Review of nanobody edits against a DUF721 domain-containing protein

The target, a DUF721 domain-containing protein from Thermotogota, or possibly one domain of it: MKELREILDELARRNKLFLQIKSRMVLREWERIVGEHVARHTTPFINGNTLVITCDDPIWLMEISFFKDEIKRKFNDLAGIEIVKKVVLKRR

The starting binder, a nanobody (VHH): QVQLVETGGGLVQPGGSLRLSCTASGFTVSTNTMTWYRQAPGKQRELVAVISSTEDRTNYTDSVRGRFTISRDNTKNMVYLQMNSLKPEDTAVYYCNVFPSDSWGQGTQVTVSS

The site is largely helical. The target's Phe66 and Phe67 offer an aromatic surface flanked by the acidic Glu63 and Glu70, and a second stretch runs from Val34 to His37. The binder meets the site with all three CDR loops and with its framework residues Tyr37 and Leu47.

All structures and outcomes here are computed, and none of the estimated effects on binding has been tested by experiment. Each mutant is made from and compared with the reference, the best design up to that point. Edits are always in the binder, and numbering is sequential along each chain rather than by an antibody scheme.

1. The first mutant combines p.Asn59Glu in CDR2 with p.Phe99Leu and p.Pro100Asp in CDR3. Binder Asn59 rests on target Phe66, binder Phe99 on target Phe67, Glu70, Ile71 and Lys74, and binder Pro100 on target Val34 and Gly35. The mutant scores far below the reference and cannot be placed reliably on the target. Lost nonpolar contact and added negative charge near an acidic site are plausible causes, but the edits cannot be judged separately.

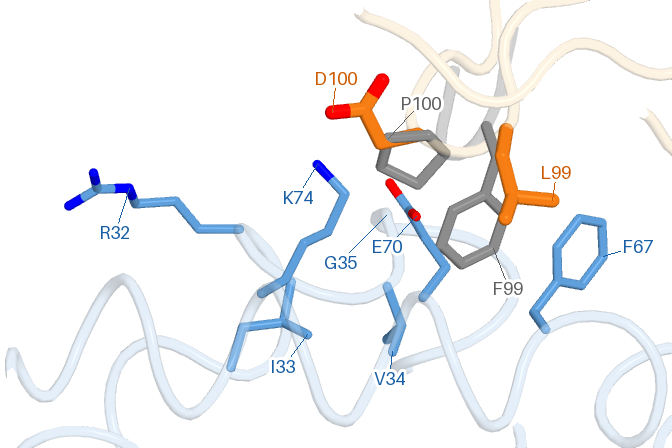
The edits p.Phe99Leu and p.Pro100Asp laid onto the earlier pose, with old side chains gray, new ones orange and target residues, including Val34, Gly35 and Phe67, blue. In every panel, a dashed line is a polar contact in that particular model; the text goes by what most predictions agree on, which may be fewer bonds.

2. Next come p.Thr33Ser in CDR1 and p.Phe99Leu and p.Asp102Gln in CDR3. Binder Thr33 touches target Phe67 and hydrogen-bonds to Glu70, both also contacted by binder Phe99. Binder Asp102 lies against target His37 and bonds to its backbone, close to the like-charged Glu36. The combination is expected to hurt greatly, and no dependable pose emerges. Suspicion falls on the leucine shared with mutant 1, though neither mutant isolates it.

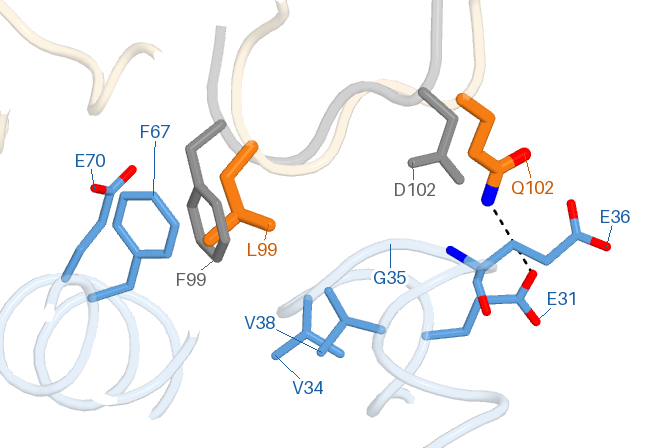
The edits p.Phe99Leu and p.Asp102Gln, with target Val34, Glu36, Phe67 and Glu70.

3. The edit p.Glu55Asp shortens a CDR2 side chain that has no consistent contact with the target. This mutant scores above the reference and replaces it. Binder Asp55 keeps the negative charge and likewise has no regular partner, so the contacts do not explain the gain.

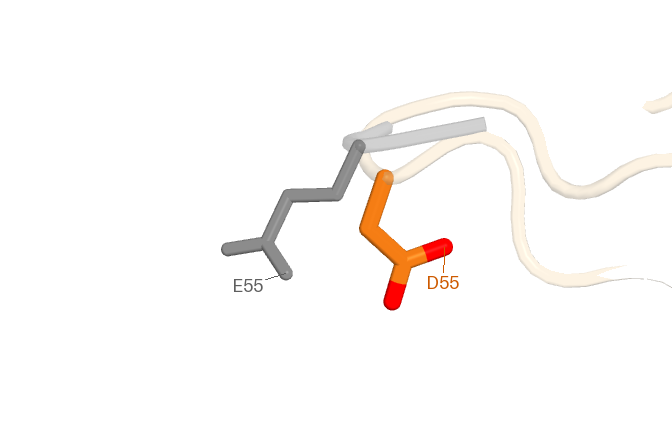
The edit p.Glu55Asp, with no target residue near enough to draw.

4. With p.Phe99Ala, CDR3 gives up the ring that lies against target Phe67, Glu70, Ile71 and Lys74. The result is far inferior by the score, and its position on the target is uncertain. A methyl group probably cannot supply the broad nonpolar contact that anchors the loop.

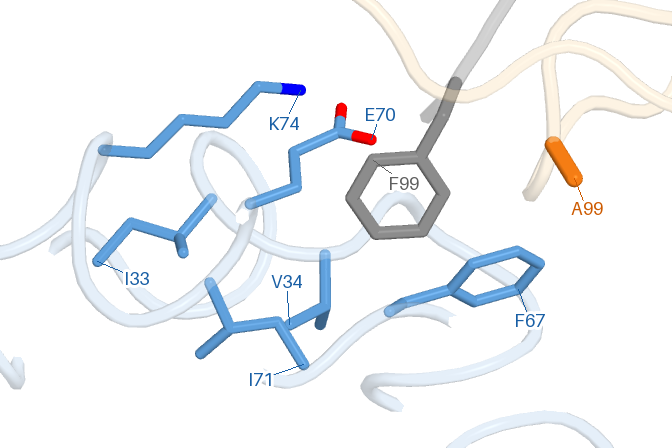
The edit p.Phe99Ala among target Phe67, Glu70, Ile71 and Lys74.

5. The edit p.Asp102Tyr replaces the CDR3 aspartate that touches target His37 and hydrogen-bonds to the backbone of Glu36 and His37, near the Glu36 charge. It scores about level with the reference and is not kept. Binder Tyr102 finds no lasting contact here. Relief from charge repulsion may roughly offset the lost hydrogen bonds.

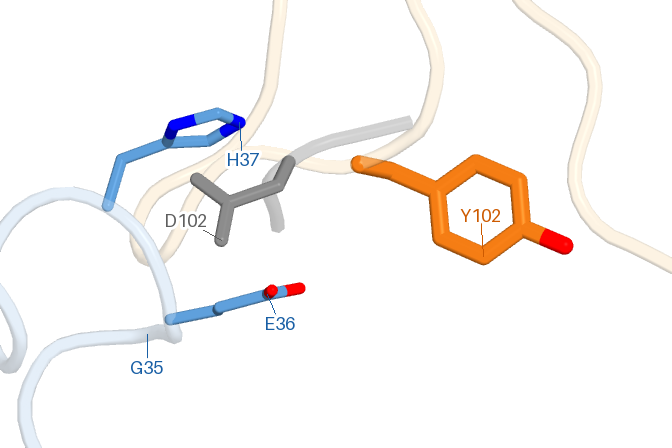
The edit p.Asp102Tyr beside target Gly35, Glu36 and His37.

6. This mutant joins p.Thr33Val in CDR1, p.Val50Trp in CDR2 and p.Asp102Tyr in CDR3. Binder Thr33 touches target Phe67 and Glu70 and hydrogen-bonds to the latter, binder Val50 meets target Phe66 and Phe67, and binder Asp102 holds the target backbone at Glu36 and His37. Superior by the score, it becomes the reference with all three edits. Binder Val33 retains the packing without the hydrogen bond, Trp50 sets a larger side chain against the same phenylalanines, and Tyr102 now reaches target His37, Trp60 and Glu63, hydrogen-bonding to Glu63. Added aromatic contact is a likely benefit. No edit can take sole credit, and mutant 5 suggests that the tyrosine's placement depends on the accompanying edits.

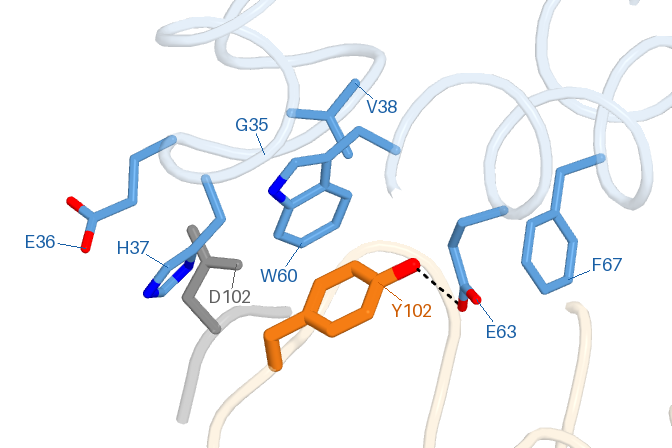
The edit p.Asp102Tyr with target His37, Val38, Trp60 and Glu63.

7. Here p.Ser53Leu and p.Thr54Ser in CDR2 accompany p.Tyr102Phe. Binder Ser53 hydrogen-bonds to target Glu70 and Arg73, binder Thr54 leans on that arginine, and binder Tyr102 contacts target His37, Trp60 and Glu63. Together the edits score far below the reference. Binder Leu53 bonds to target Glu70 through backbone only, binder Ser54 grazes target Arg73, and binder Phe102 has no stable contact. Target Glu70 also gains a bond from binder Ser52 and loses contact with binder Phe99. Removing the hydroxyls at 53 and 102 may account for the drop, in unknown shares.

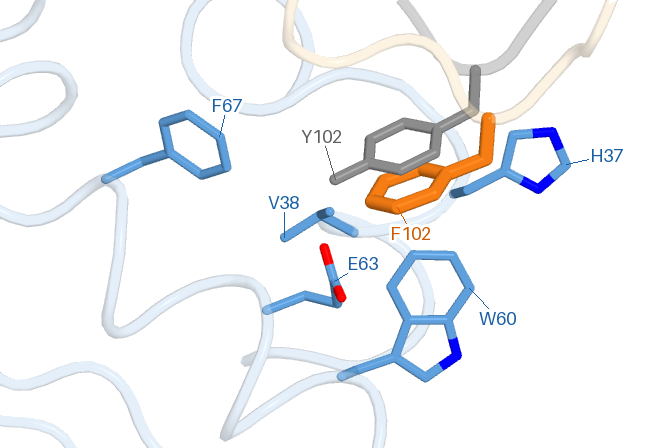
The edit p.Tyr102Phe near target His37, Trp60 and Glu63.

8. In p.Pro100Phe, an aromatic side chain replaces the CDR3 proline that sits against target Val34 and Gly35. The edit is expected to hurt severely. Binder Phe100 nevertheless reaches target Val34, Val38, Glu63, Ile64, Phe67 and Ile71. Elsewhere, binder Asp55 gains a salt bridge to target Arg73, the bond to target Glu70 passes from binder Ser53 to Ser52, and binder Tyr102 stops packing against target Glu63. The wider contact may come at the cost of a loop shape that proline supports.

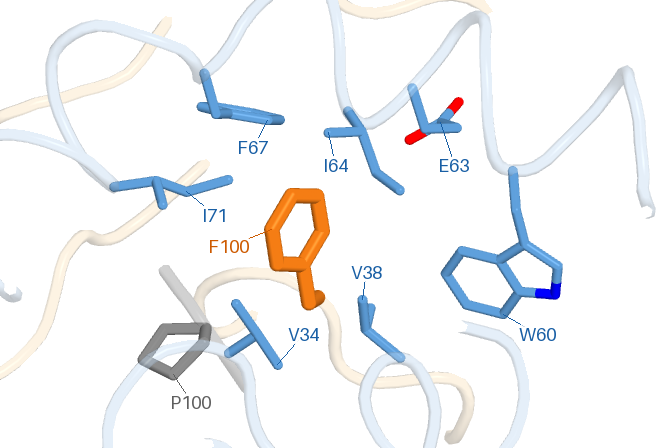
The edit p.Pro100Phe amid target Val34, Val38, Glu63, Ile64, Phe67 and Ile71.

9. The edit p.Tyr102Gln exchanges the ring that lies against target His37, Trp60 and Glu63, and bonds to Glu63, for a flexible amide. The mutant scores below the reference. Binder Gln102 does not settle on the target, suggesting that hydrogen-bonding ability alone cannot replace tyrosine's reach and flat surface.

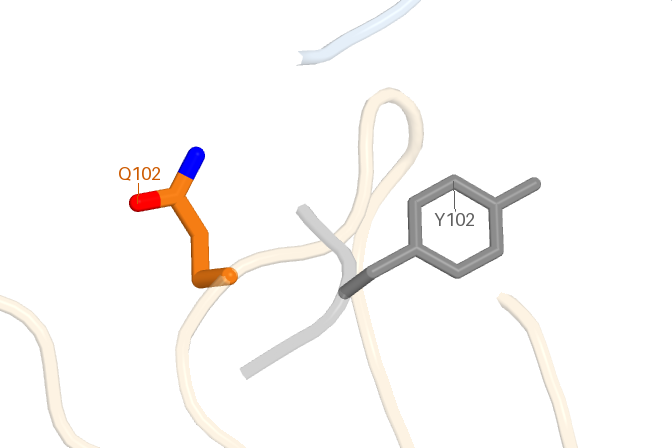
The edit p.Tyr102Gln, with the old binder laid onto the new pose and no target residue close enough to draw.

10. In CDR2, p.Thr54Glu puts an acid where threonine touches target Arg73. By the score, this mutant is inferior. Although the charges are complementary, binder Glu54 makes no persistent target contact, so it seems to surrender the packing without earning a salt bridge.

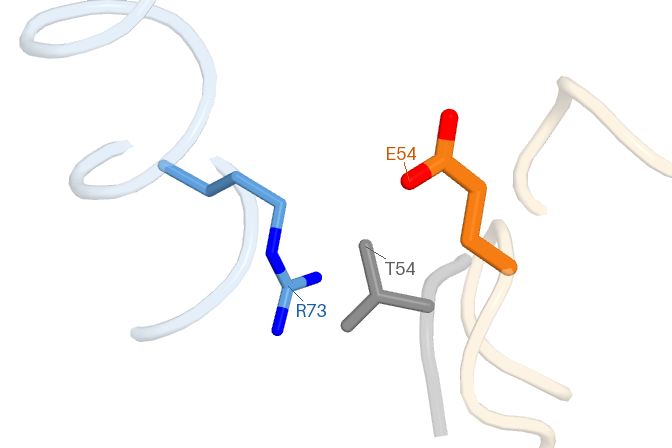
The edit p.Thr54Glu and target Arg73.

11. The edit p.Phe99Asp places a short, charged side chain where the CDR3 ring meets target Phe67, Glu70 and Ile71. It scores far below the reference and yields no trustworthy pose. Aspartate probably loses the nonpolar contact, as alanine would, and may also be repelled by target Glu70.

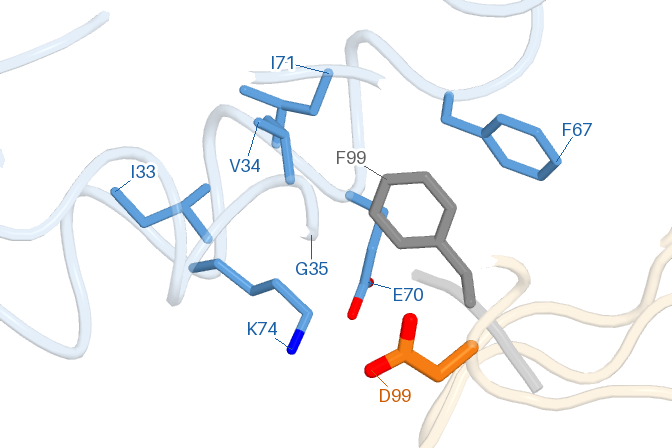
The edit p.Phe99Asp laid onto the earlier pose, with target Phe67, Glu70, Ile71 and Lys74.

12. At the same position, p.Phe99Ile substitutes a branched aliphatic side chain for the ring touching target Phe67, Glu70 and Ile71. This edit is expected to hurt. The binder adopts a different pose, with its Ile99 against target Glu63, Ile64 and Phe67. Hydrophobicity alone appears insufficient to hold the original arrangement, which may need a large, flat side chain.

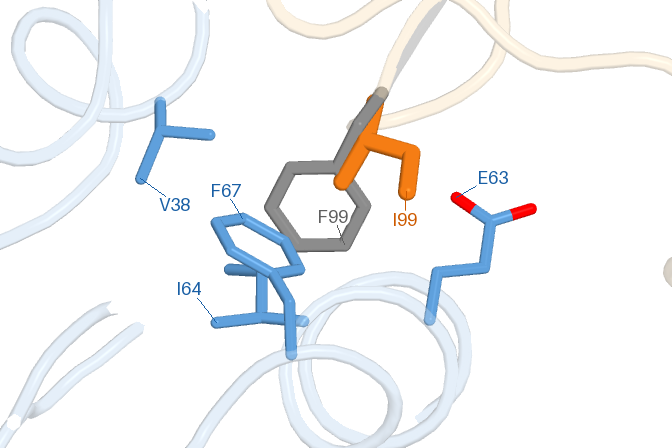
The edit p.Phe99Ile, with the old binder laid onto the new pose beside target Val38, Glu63, Ile64 and Phe67.

13. With p.Pro100His, a polar ring takes the place of the proline lying on target Val34 and Gly35. The mutant is far inferior by the score, and how it would sit on the target is unresolved. As with phenylalanine, extra bulk or the loss of proline's backbone constraint could be responsible.

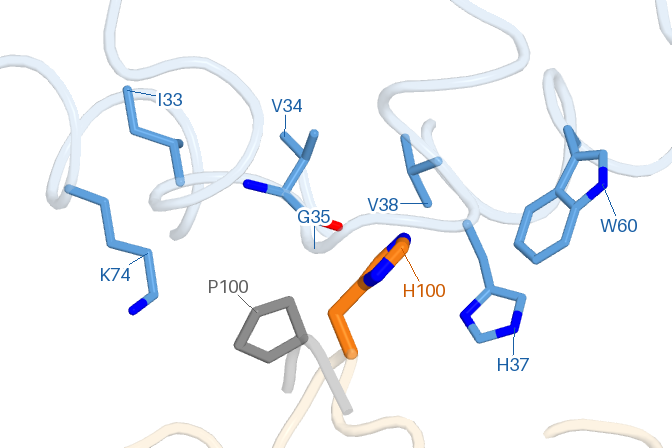
The edit p.Pro100His laid onto the earlier pose, near target Val34, Gly35, His37 and Val38.

14. The edit p.Thr54Ile makes the CDR2 residue next to target Arg73 larger and nonpolar while preserving its branching. It scores far below the reference. Binder Ile54 still touches the arginine, so the contacts leave this large drop unexplained. A small polar residue may simply suit the loop better.

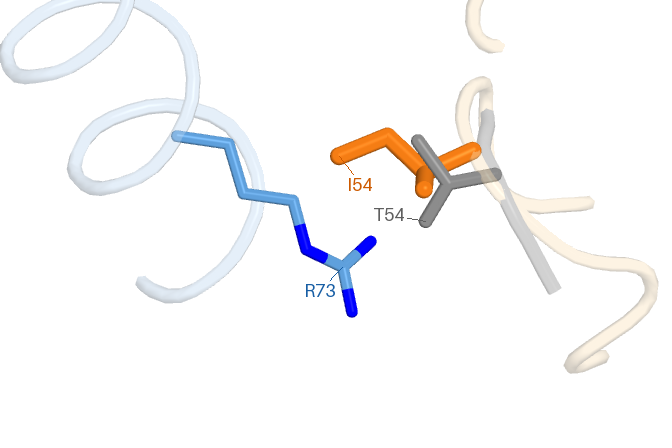
The edit p.Thr54Ile beside target Arg73.

15. This mutant carries p.Arg57Ala in CDR2 with p.Pro100Lys and p.Tyr102Gln in CDR3. Binder Arg57 only brushes target Asp69, binder Pro100 covers target Val34 and Gly35, and binder Tyr102 engages target His37, Trp60 and Glu63. The set is expected to hurt greatly, and no credible pose is found. Both CDR3 edits are suspect given the earlier single edits at those positions, while the effect of removing the arginine remains unknown.

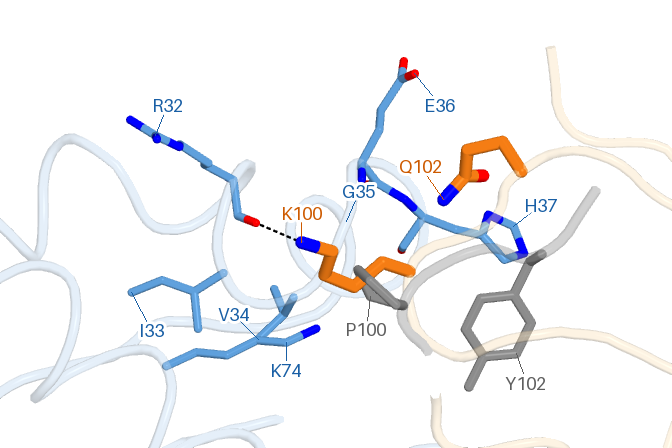
The edits p.Pro100Lys and p.Tyr102Gln, with target Val34, Gly35, Glu36 and His37.

16. The edit p.Ser53Thr adds a methyl group to the CDR2 serine that hydrogen-bonds to target Glu70 and Arg73. The result scores below the reference. Binder Thr53 makes only glancing contact with those residues, although binder Tyr102 picks up target Val38. Branching may keep the hydroxyl from taking a useful orientation.

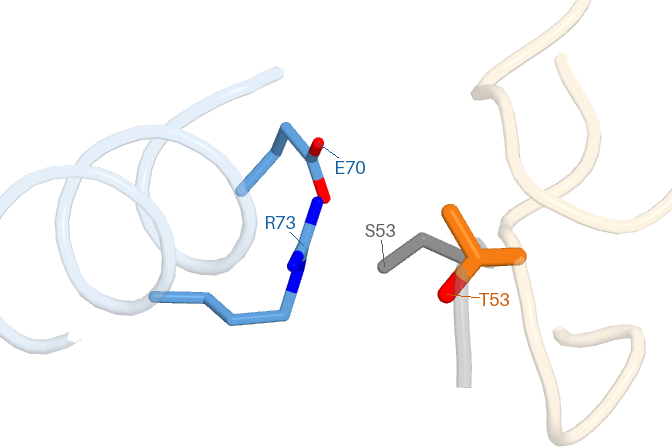
The edit p.Ser53Thr with target Glu70 and Arg73.

17. In CDR1, p.Val33Tyr enlarges a side chain that rests on target Phe67 and Glu70. By the score, the mutant is far inferior. Binder Tyr33 touches the same residues, but binder Trp50 loses target Phe67. The two bulky side chains probably compete for room over that ring.

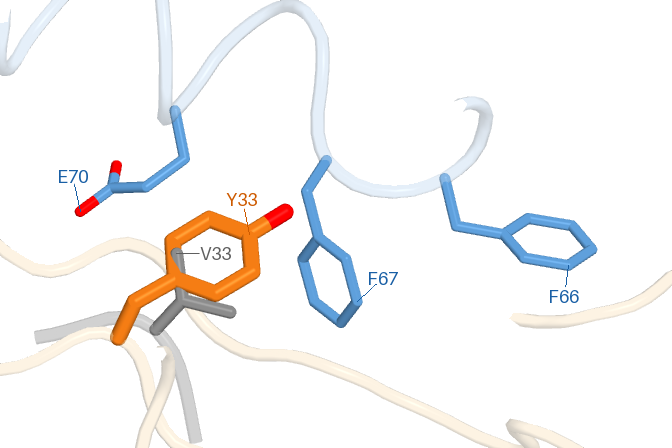
The edit p.Val33Tyr near target Phe66, Phe67 and Glu70.

18. The edit p.Phe99Trp puts a larger ring system at the CDR3 position touching target Phe67, Glu70 and Ile71. This mutant scores above the reference and takes its place. Binder Trp99 keeps those contacts and extends to target Lys74. Meanwhile, binder Val33 leaves target Phe67, binder Ser53 loses its bonds to target Glu70 and Arg73, and binder Ser52 gains one to that glutamate. Broader aromatic coverage of the helix is the likely advantage, consistent with the losses seen with smaller residues here.

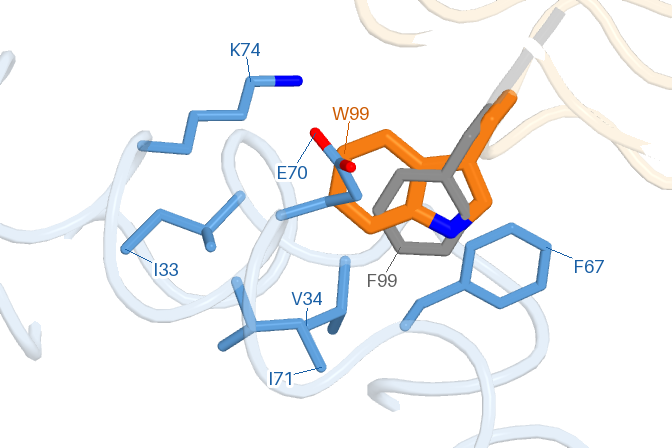
The edit p.Phe99Trp among target Phe67, Glu70, Ile71 and Lys74.

19. With p.Thr35Asn, an amide replaces the CDR1 threonine that sits against target Phe67. The edit is expected to hurt and is not kept. Binder Asn35 scarcely reaches the ring, and binder Ser52 loses its bond to target Glu70. Threonine's methyl group probably suits this aromatic surface better than a polar amide does.

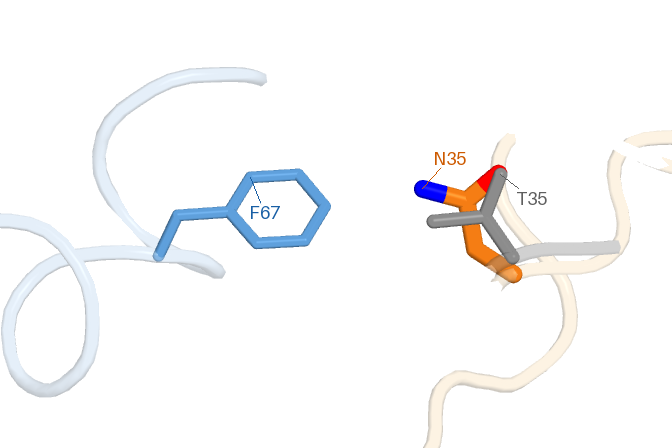
The edit p.Thr35Asn beside target Phe67.

The best design overall is mutant 18: QVQLVETGGGLVQPGGSLRLSCTASGFTVSTNVMTWYRQAPGKQRELVAWISSTDDRTNYTDSVRGRFTISRDNTKNMVYLQMNSLKPEDTAVYYCNVWPSYSWGQGTQVTVSS

It carries p.Thr33Val, p.Val50Trp, p.Glu55Asp, p.Phe99Trp and p.Asp102Tyr. It scores far above the starting design, and its interface is predicted with moderate confidence.

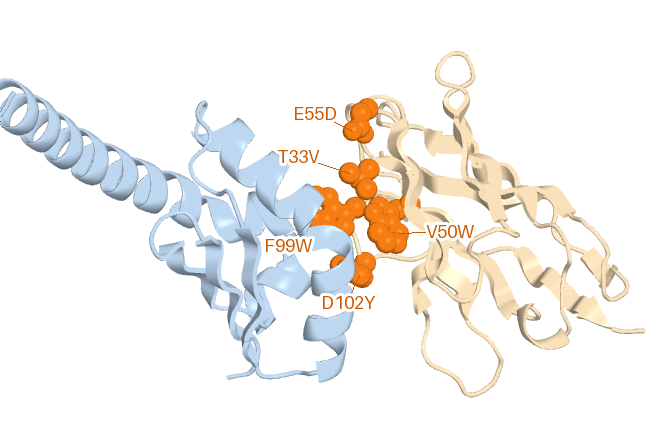
The whole final complex, with the target pale blue, the binder pale orange and the side chains that differ from the start as orange spheres.

Against this target, the predictions favor aromatic packing around the target's Phe66 and Phe67. Binder position 99 gives the clearest evidence: tryptophan is preferred to phenylalanine, and both to the smaller or charged residues tried. Binder Trp50 and Leu47 cover both target rings, with compact Val33 and Thr35 alongside, although Val33 and Trp50 are supported only as part of a combined change. In that setting, binder position 102 favors tyrosine, which spans target His37 and Trp60 and bonds to Glu63, as binder Tyr37 also does. Proline remains the preferred residue at binder position 100, over target Val34 and Gly35.

Near target Glu70 and Arg73, the predictions favor short polar side chains in CDR2. In the final model, binder Ser52 bonds to the glutamate, while Thr54 hydrogen-bonds to the arginine and Asp55 forms a salt bridge with it. The predictions argue against replacing binder Pro100, removing the ring at 99 or the tyrosine at 102, enlarging 53 or 54, and placing a bulky ring at 33 or an amide at 35.